Researcher: The target is a TGS domain-containing protein from Desulfuromonadia.

Target sequence: MQVRVKLVGVFKIDRFRQEMCDYPEGITVMEVARQLGLSEKILGIALINGVHSGFDSILQDGDDLTLMPILEGG

Starting minibinder: SLDALADRLLEGYADFFADLAASFIEDRRAAGEEVSPSTFFDHLVNNGILTAMVMVELRRYPELSESQKQRVVRRVEERVGDVFEEIFAELLQ

This is the structural model for those sequences.
């Protein structure tokens, strides 16, 4: 299934700002973050289709996912 | 002070707001929809996104009461409109 992934702040570094990514059905937001190599310690919030969502949320085909770190990424 | 904390958070978010605004502009224009600082404010503030951003940062301050945390959120909300005006002025040049 396809998810449009948008990265904010330091998450963009050596990655991308926005890409269409393919994932298995049933994947969670946290699992996507892990596949992108994002540090769990600095995960801030996730937005699914513009709505603040938990990291255990399951993504659907065509979802728009934004991942944002905390400010103290250090 | 709580106001000083809110002001530091607001300052730290500037690059995050620029990233979010750029995506917002792209998405709304692709949909043929209006973009402005006020529509972005509705998107971030009225949908609870800004509150969620601030509350995540406030986890480091367990000594603050819920009322004090909400004061920080309100202060950020009161000041964020000017930041959005500046960001949109730069992005839409």
């Amino acid at each position: 299934m396809q998810v449009r992934v948008k990265l904010v702040g330091v998450f963009k570094i050596d990655r991308f700002r926005q890409e269409m990514c393919d994932y298995p059905e049933g994947i969670t937001v946290m699992e996507v973050a892990r596949q992108l190599g994002l540090s769990e310690k600095i995960l801030g919030i996730a937005l699914i289709n513009g709505v603040h969502s938990g990291f255990d949320s399951i993504l659907q085909d065509g979802d728009d996912l934004t991942l944002m770190p905390i400010l103290e990424g250090g | 002070s709580l106001d000083a904390l809110a002001d530091r958070l607001l300052e730290g978010y500037a690059d995050f707001f620029a990233d979010l605004a750029a995506s917002f502009i792209e998405d709304r224009r692709a949909a043929g929809e209006e973009v402005s600082p006020s529509t972005f404010f509705d998107h971030l503030v009225n949908n609870g996104i800004l509150t969620a951003m601030v509350m995540v940062e406030l986890r480091r301050y367990p000594e603050l009461s819920e009322s004090q945390k909400q004061r920080v959120v309100r202060r950020v909300e009161e000041r964020v409109g000017d930041v959005f005006e500046e960001i949109f002025a730069e992005l839409l040049q």

Modeller: All the structures and changes in binding discussed here are predictions, not measurements.

Researcher: Is the binder predicted to bind the target better with L20T?

Modeller: No, far worse. L20, on binder helix 1, rests against target M68, whereas threonine finds no steady partner. Binder D19 also loses its packing on target V8, and binder V56 on target I45. The shorter, more polar side chain probably cannot cover the greasy methionine.

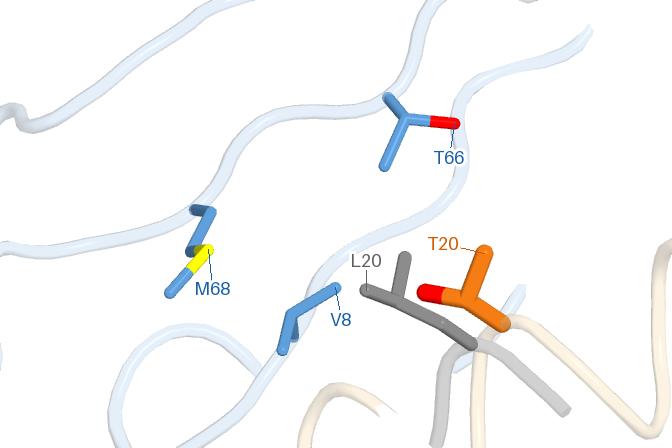
L20T near target V8, T66 and M68, with the old side chain gray, the new one orange and target residues blue. Each close-up shows one of several predicted models, with close polar atoms joined by dashes; the discussion ignores those that don't recur across predictions.

Researcher: Does F16H reduce predicted binding?

Modeller: No, binding holds. F16, on helix 1, spreads across target V8, G9, M68, P69, I70 and L71. Histidine keeps V8, M68 and P69, which suggests that the phenyl ring's wider reach is dispensable. The starting sequence remains the working design.

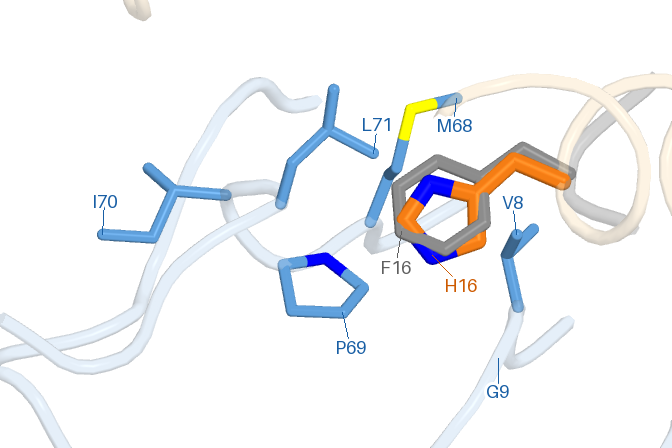
F16H beside target V8, G9 and M68 to L71.

Researcher: How does S23E affect the computed favourability of binding?

Modeller: It is essentially unaffected. S23, on helix 1, touches target K6. Glutamate keeps that contact, forms a salt bridge with target R17 and hydrogen-bonds to target Q18, as binder E26 now does too. Binder V56 slips off target I45. The new polar bonds may only repay the cost of shedding water.

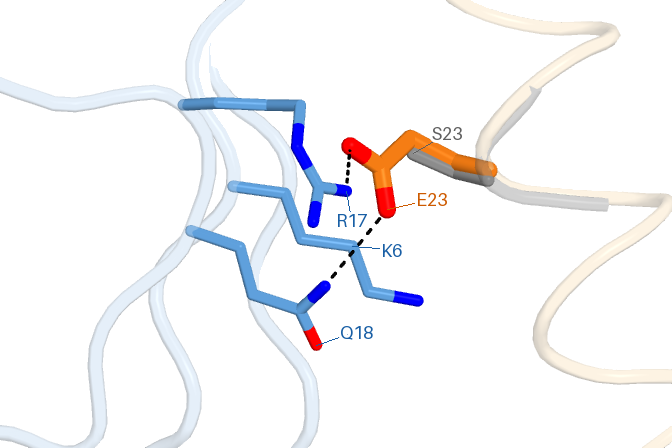
S23E with target K6, R17 and Q18.

Researcher: Would you expect L20N to help the binder engage the target?

Modeller: No, it should hinder engagement severely. Where leucine lay against target M68, asparagine only grazes V8 and M68. Binder F16, D19 and S23 also lose packing on target G9, V8 and K6, respectively. Together with threonine, this suggests that position 20 needs a sizeable hydrophobic side chain.

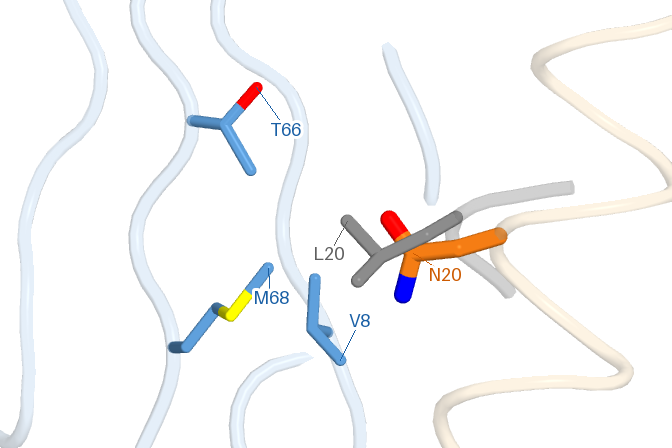
L20N near target V8, T66 and M68.

Researcher: Is this a worse binder with A52Y than the working design is?

Modeller: Yes, it is predicted to bind worse. A52, on helix 3, sits against target I45 and H52, and tyrosine reaches the same residues. Binder V56 leaves target G44, although binder L20 gains packing on target V8 and binder D27 a hydrogen bond to target Q18. The bulky ring may shift a helix that alanine lets lie close.

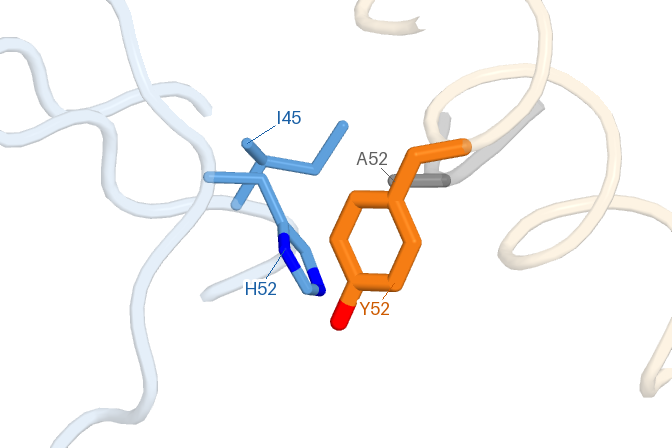
A52Y against target I45 and H52.

Researcher: Does the model have it binding better with F16L+D27M+V56Y+R60N?

Modeller: No, much worse. On helix 1, L16 keeps only target V8, M68 and P69, and M27 gives up the salt bridge to target K6. On helix 3, Y56 retains target G44 but trades I45 for I70, while N60 loses the salt bridge to target E72. Losing these charge pairs could be costly, but the variant cannot single out a cause.

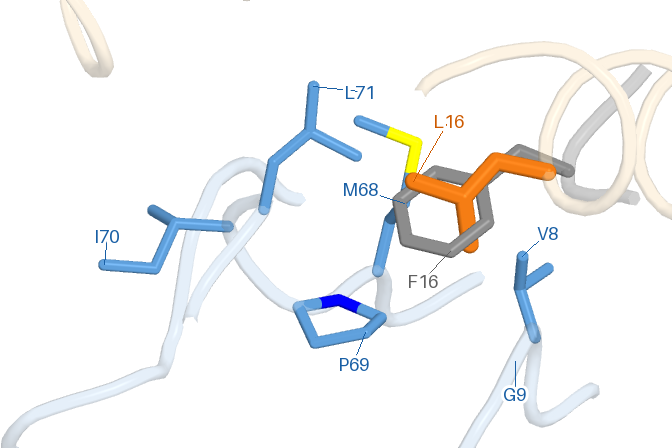
F16L, one of this variant's substitutions, with target V8, G9 and M68 to L71.

Researcher: Does F16L alone reduce predicted binding?

Modeller: No, it stays about level. Leucine keeps target V8, P69 and L71 but lets go of G9, M68 and I70. Binder H43 picks up target G50, while binder S23 and V56 lose packing on target K6 and I45. So F16L by itself does not explain the previous variant's drop.

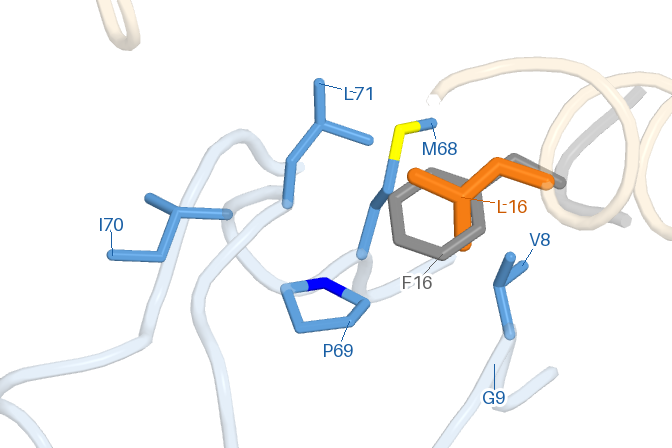
F16L beside target V8, G9 and M68 to L71.

Researcher: What happens to the computed favourability of binding with S23F?

Modeller: It goes up. Serine reached only target K6, whereas phenylalanine lies against K6, R17 and Q18. These residues have polar tips but hydrocarbon stems that a flat ring can cover. Glutamate reached them too without benefit, so burying nonpolar surface is the likely advantage. S23F joins the working design.

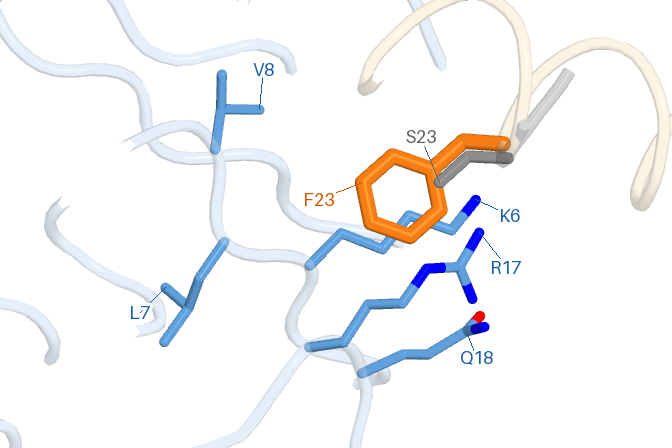
S23F among target K6, L7, V8, R17 and Q18.

Researcher: Would you expect E57I to help engagement?

Modeller: No, it should hinder it greatly. E57, on helix 3, nestles against target I70 and L71 and hydrogen-bonds to the L71 backbone. Isoleucine's side chain cannot make that bond, which may be an important anchor. The variant yields no reliable bound structure, so its contacts are unknown.

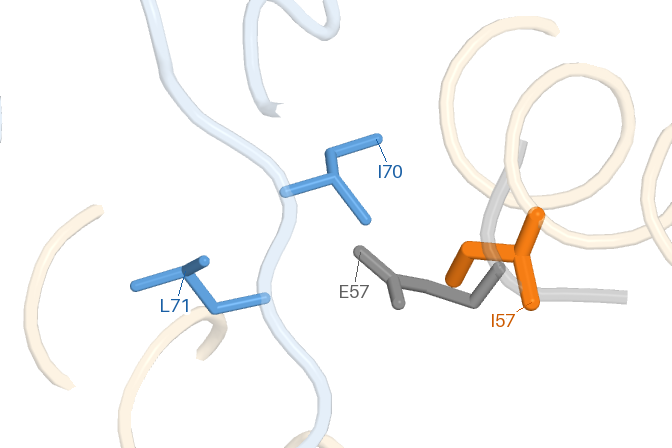
E57I near target I70 and L71.

Researcher: Does V56A make it a worse binder than the working design?

Modeller: No, predicted binding is about the same. V56, on helix 3, contacts target G44 and I45, and alanine keeps only G44. Binder A52 gains packing on I45, perhaps compensating, while binder F16 loses target M68. Valine stays in the working design.

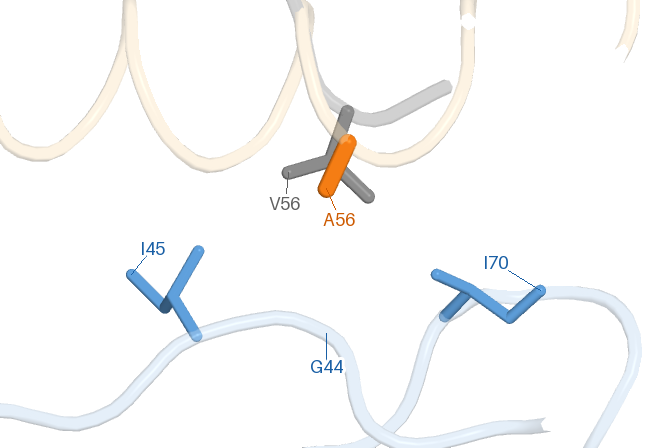
V56A with target G44, I45 and I70.

Researcher: Is it predicted to bind better with A22E?

Modeller: No, about the same. A22, on helix 1, only brushes target R17, and glutamate forms a salt bridge with it. Binder E26 already pairs with that arginine, so another acid may have little to add.

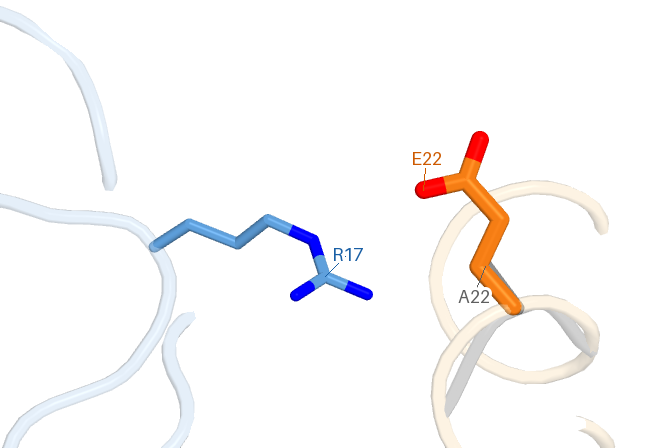
A22E beside target R17.

Researcher: Does I49M reduce modelled binding?

Modeller: Yes, it does. I49, on helix 3, leans on target L47, and so does methionine, so the contacts do not explain the loss. One possibility is that a long, flexible chain costs more to hold still than a compact, branched one.

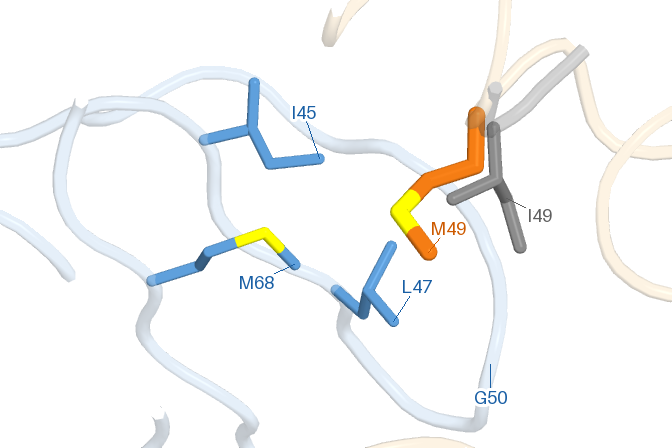
I49M among target I45, L47, G50 and M68.

Researcher: How is the predicted favourability of binding affected by L9M+F16L+L20N+E26F?

Modeller: It falls sharply. All these positions are on helix 1. M9, like the leucine, hardly reaches target L71, and L16 retains only target V8. N20 leaves target M68 for V8 and a hydrogen bond to K12. F26 forfeits the salt bridge to target R17 and the hydrogen bond to Q18. Binder D19 also loses packing on target V8 and its bond to the G9 backbone. L20N is a suspect, given its earlier result alone, but the others may contribute.

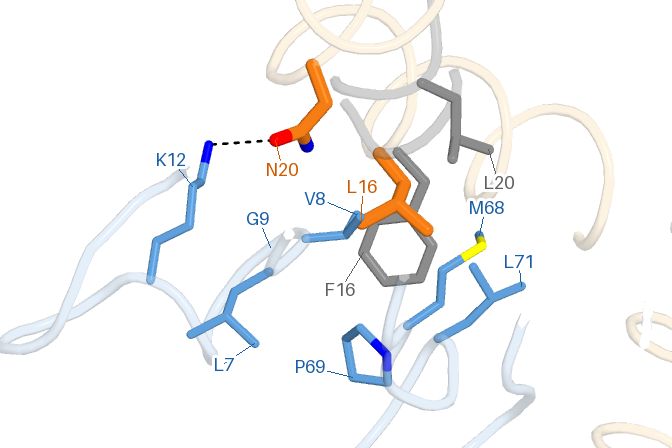
F16L and L20N with target V8, G9, K12, M68, P69 and L71.

Researcher: Would you expect F16I to help the binder engage?

Modeller: No, engagement seems unaffected. Of the broad patch under phenylalanine, isoleucine keeps only target V8. Binder F23, H43 and A52 gain packing on target V8, G50 and I45, respectively, which may offset that. Histidine, leucine and isoleucine all keep V8, and all appear tolerated.

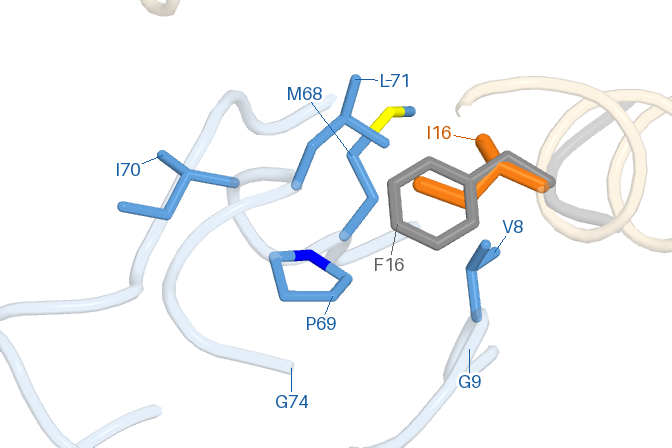
F16I beside target V8, G9 and M68 to L71.

Researcher: Is it a worse binder than the working design after Y13L+F16H+I49V+D82P?

Modeller: No, it is predicted to bind better. On helix 1, L13 preserves tyrosine's contact with target L71, and H16 narrows its footprint to target V8, M68 and P69. V49 still meets target L47, and position 82, on helix 4, has no steady target contact before or after.

Binder M53 loses target I45, but binder N47, on helix 2, now settles against target G50 and V51 and forms a backbone-to-backbone hydrogen bond with H52. That new foothold may explain the gain, though no single substitution can be credited, and F16H alone was neutral earlier. All four enter the working design.

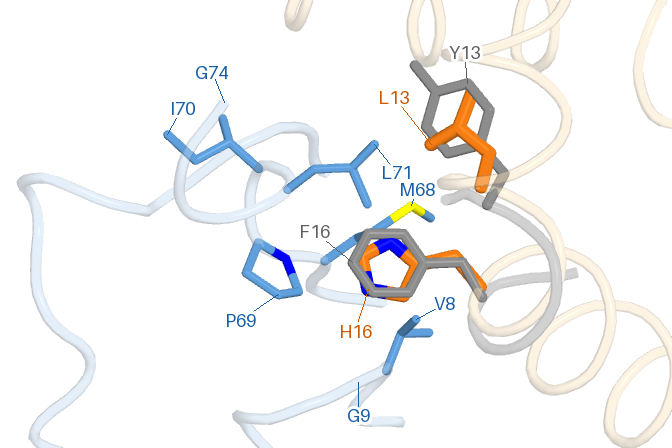
F16H and Y13L with target V8, G9 and M68 to L71.

Researcher: Is binding predicted to improve with L13M+L20M+A52M+E57K?

Modeller: No, it gets far worse. M13 drifts off target L71, although M20 still meets target M68. M52 keeps target H52 but loses I45. K57 reverses the charge, drops the hydrogen bond to the target's L71 backbone and merely skims L71 and G73. Binder N47 loses its foothold too. The changes at 52 and 57 echo earlier setbacks, but their effects are not separated here.

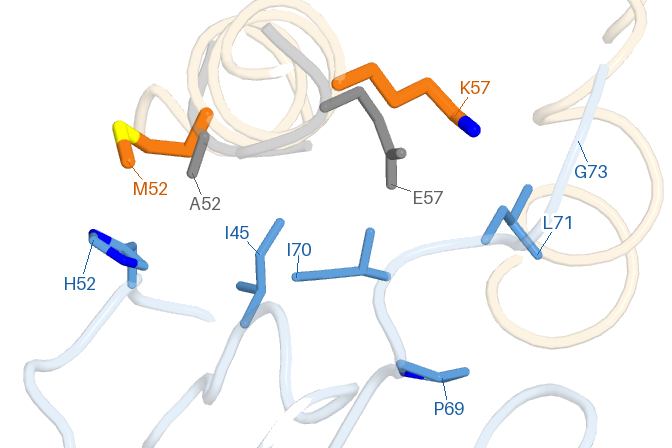
E57K and A52M with target I45, H52, I70, L71 and G73.

Researcher: Does D19M+F23Y+V49Y+V56A reduce predicted binding?

Modeller: Yes, greatly. M19, on helix 1, lies against target V8, G9 and K12 but loses aspartate's salt bridge to K12 and hydrogen bond to the G9 backbone. Y23 keeps the ring's contacts and adds hydrogen bonds to the target backbone at L7 and R17. Y49 extends beyond target L47 to G50, V51 and H52, bonding to the G50 backbone, while binder N47 loses those same residues, perhaps displaced. A56 keeps only target G44. The cause is not isolated, but the added contacts evidently fail to make up for what is lost.

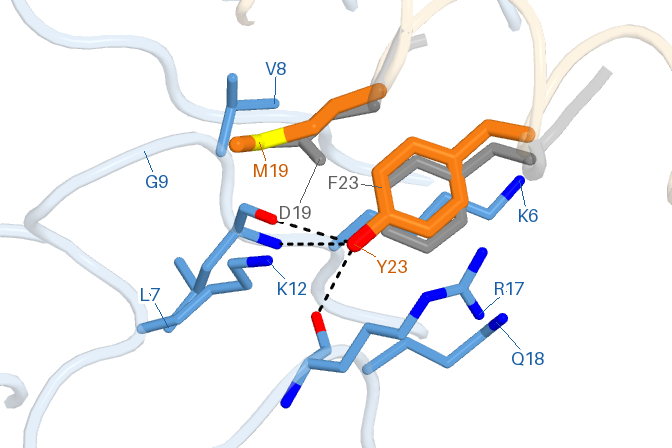
F23Y and D19M with target K6, L7, V8, G9, K12, R17 and Q18.

Researcher: Which design comes out best overall?

Modeller: The one carrying Y13L+F16H+S23F+I49V+D82P. It is predicted to bind far better than the starting design, and its modelled interface is one we can place with confidence.

Final sequence: SLDALADRLLEGLADHFADLAAFFIEDRRAAGEEVSPSTFFDHLVNNGVLTAMVMVELRRYPELSESQKQRVVRRVEERVGPVFEEIFAELLQ

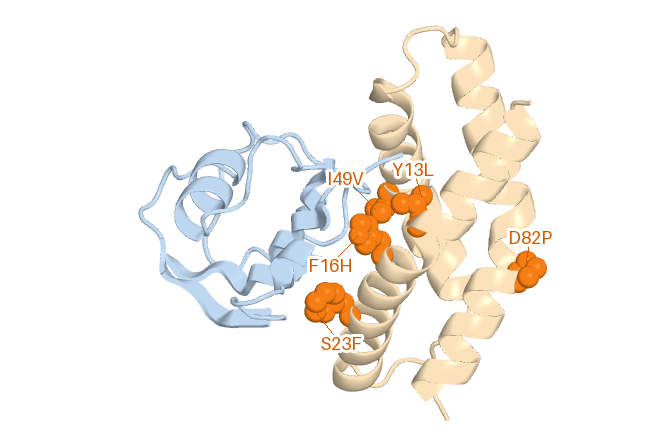
The final complex, with the target pale blue, the binder pale orange and side chains that differ from the start as orange spheres.

Researcher: What does this target want from a binder?

Modeller: The predictions favour a hydrophobic centre with well-placed polar anchors. On binder helix 1, that means leucine at 20 against target M68 and phenylalanine at 23 across target K6, R17 and Q18. Position 16, over target V8, accepts varied side chains. Binder D19, E26 and D27 pair with target K12, R17 and K6, though none is substituted alone.

On helix 3, they favour a compact, branched residue at 49 against target L47, a small one at 52 by target I45 and H52, and glutamate at 57 bonding to the target's L71 backbone. Binder M53 also covers target M68, and position 56 takes valine or alanine. Leaving room for binder N47 to meet target G50 to H52 may help.

They argue against small polar residues at 20, methionine at 49, bulk at 52 and giving up E57. Extra salt bridges to target R17 bring no predicted gain.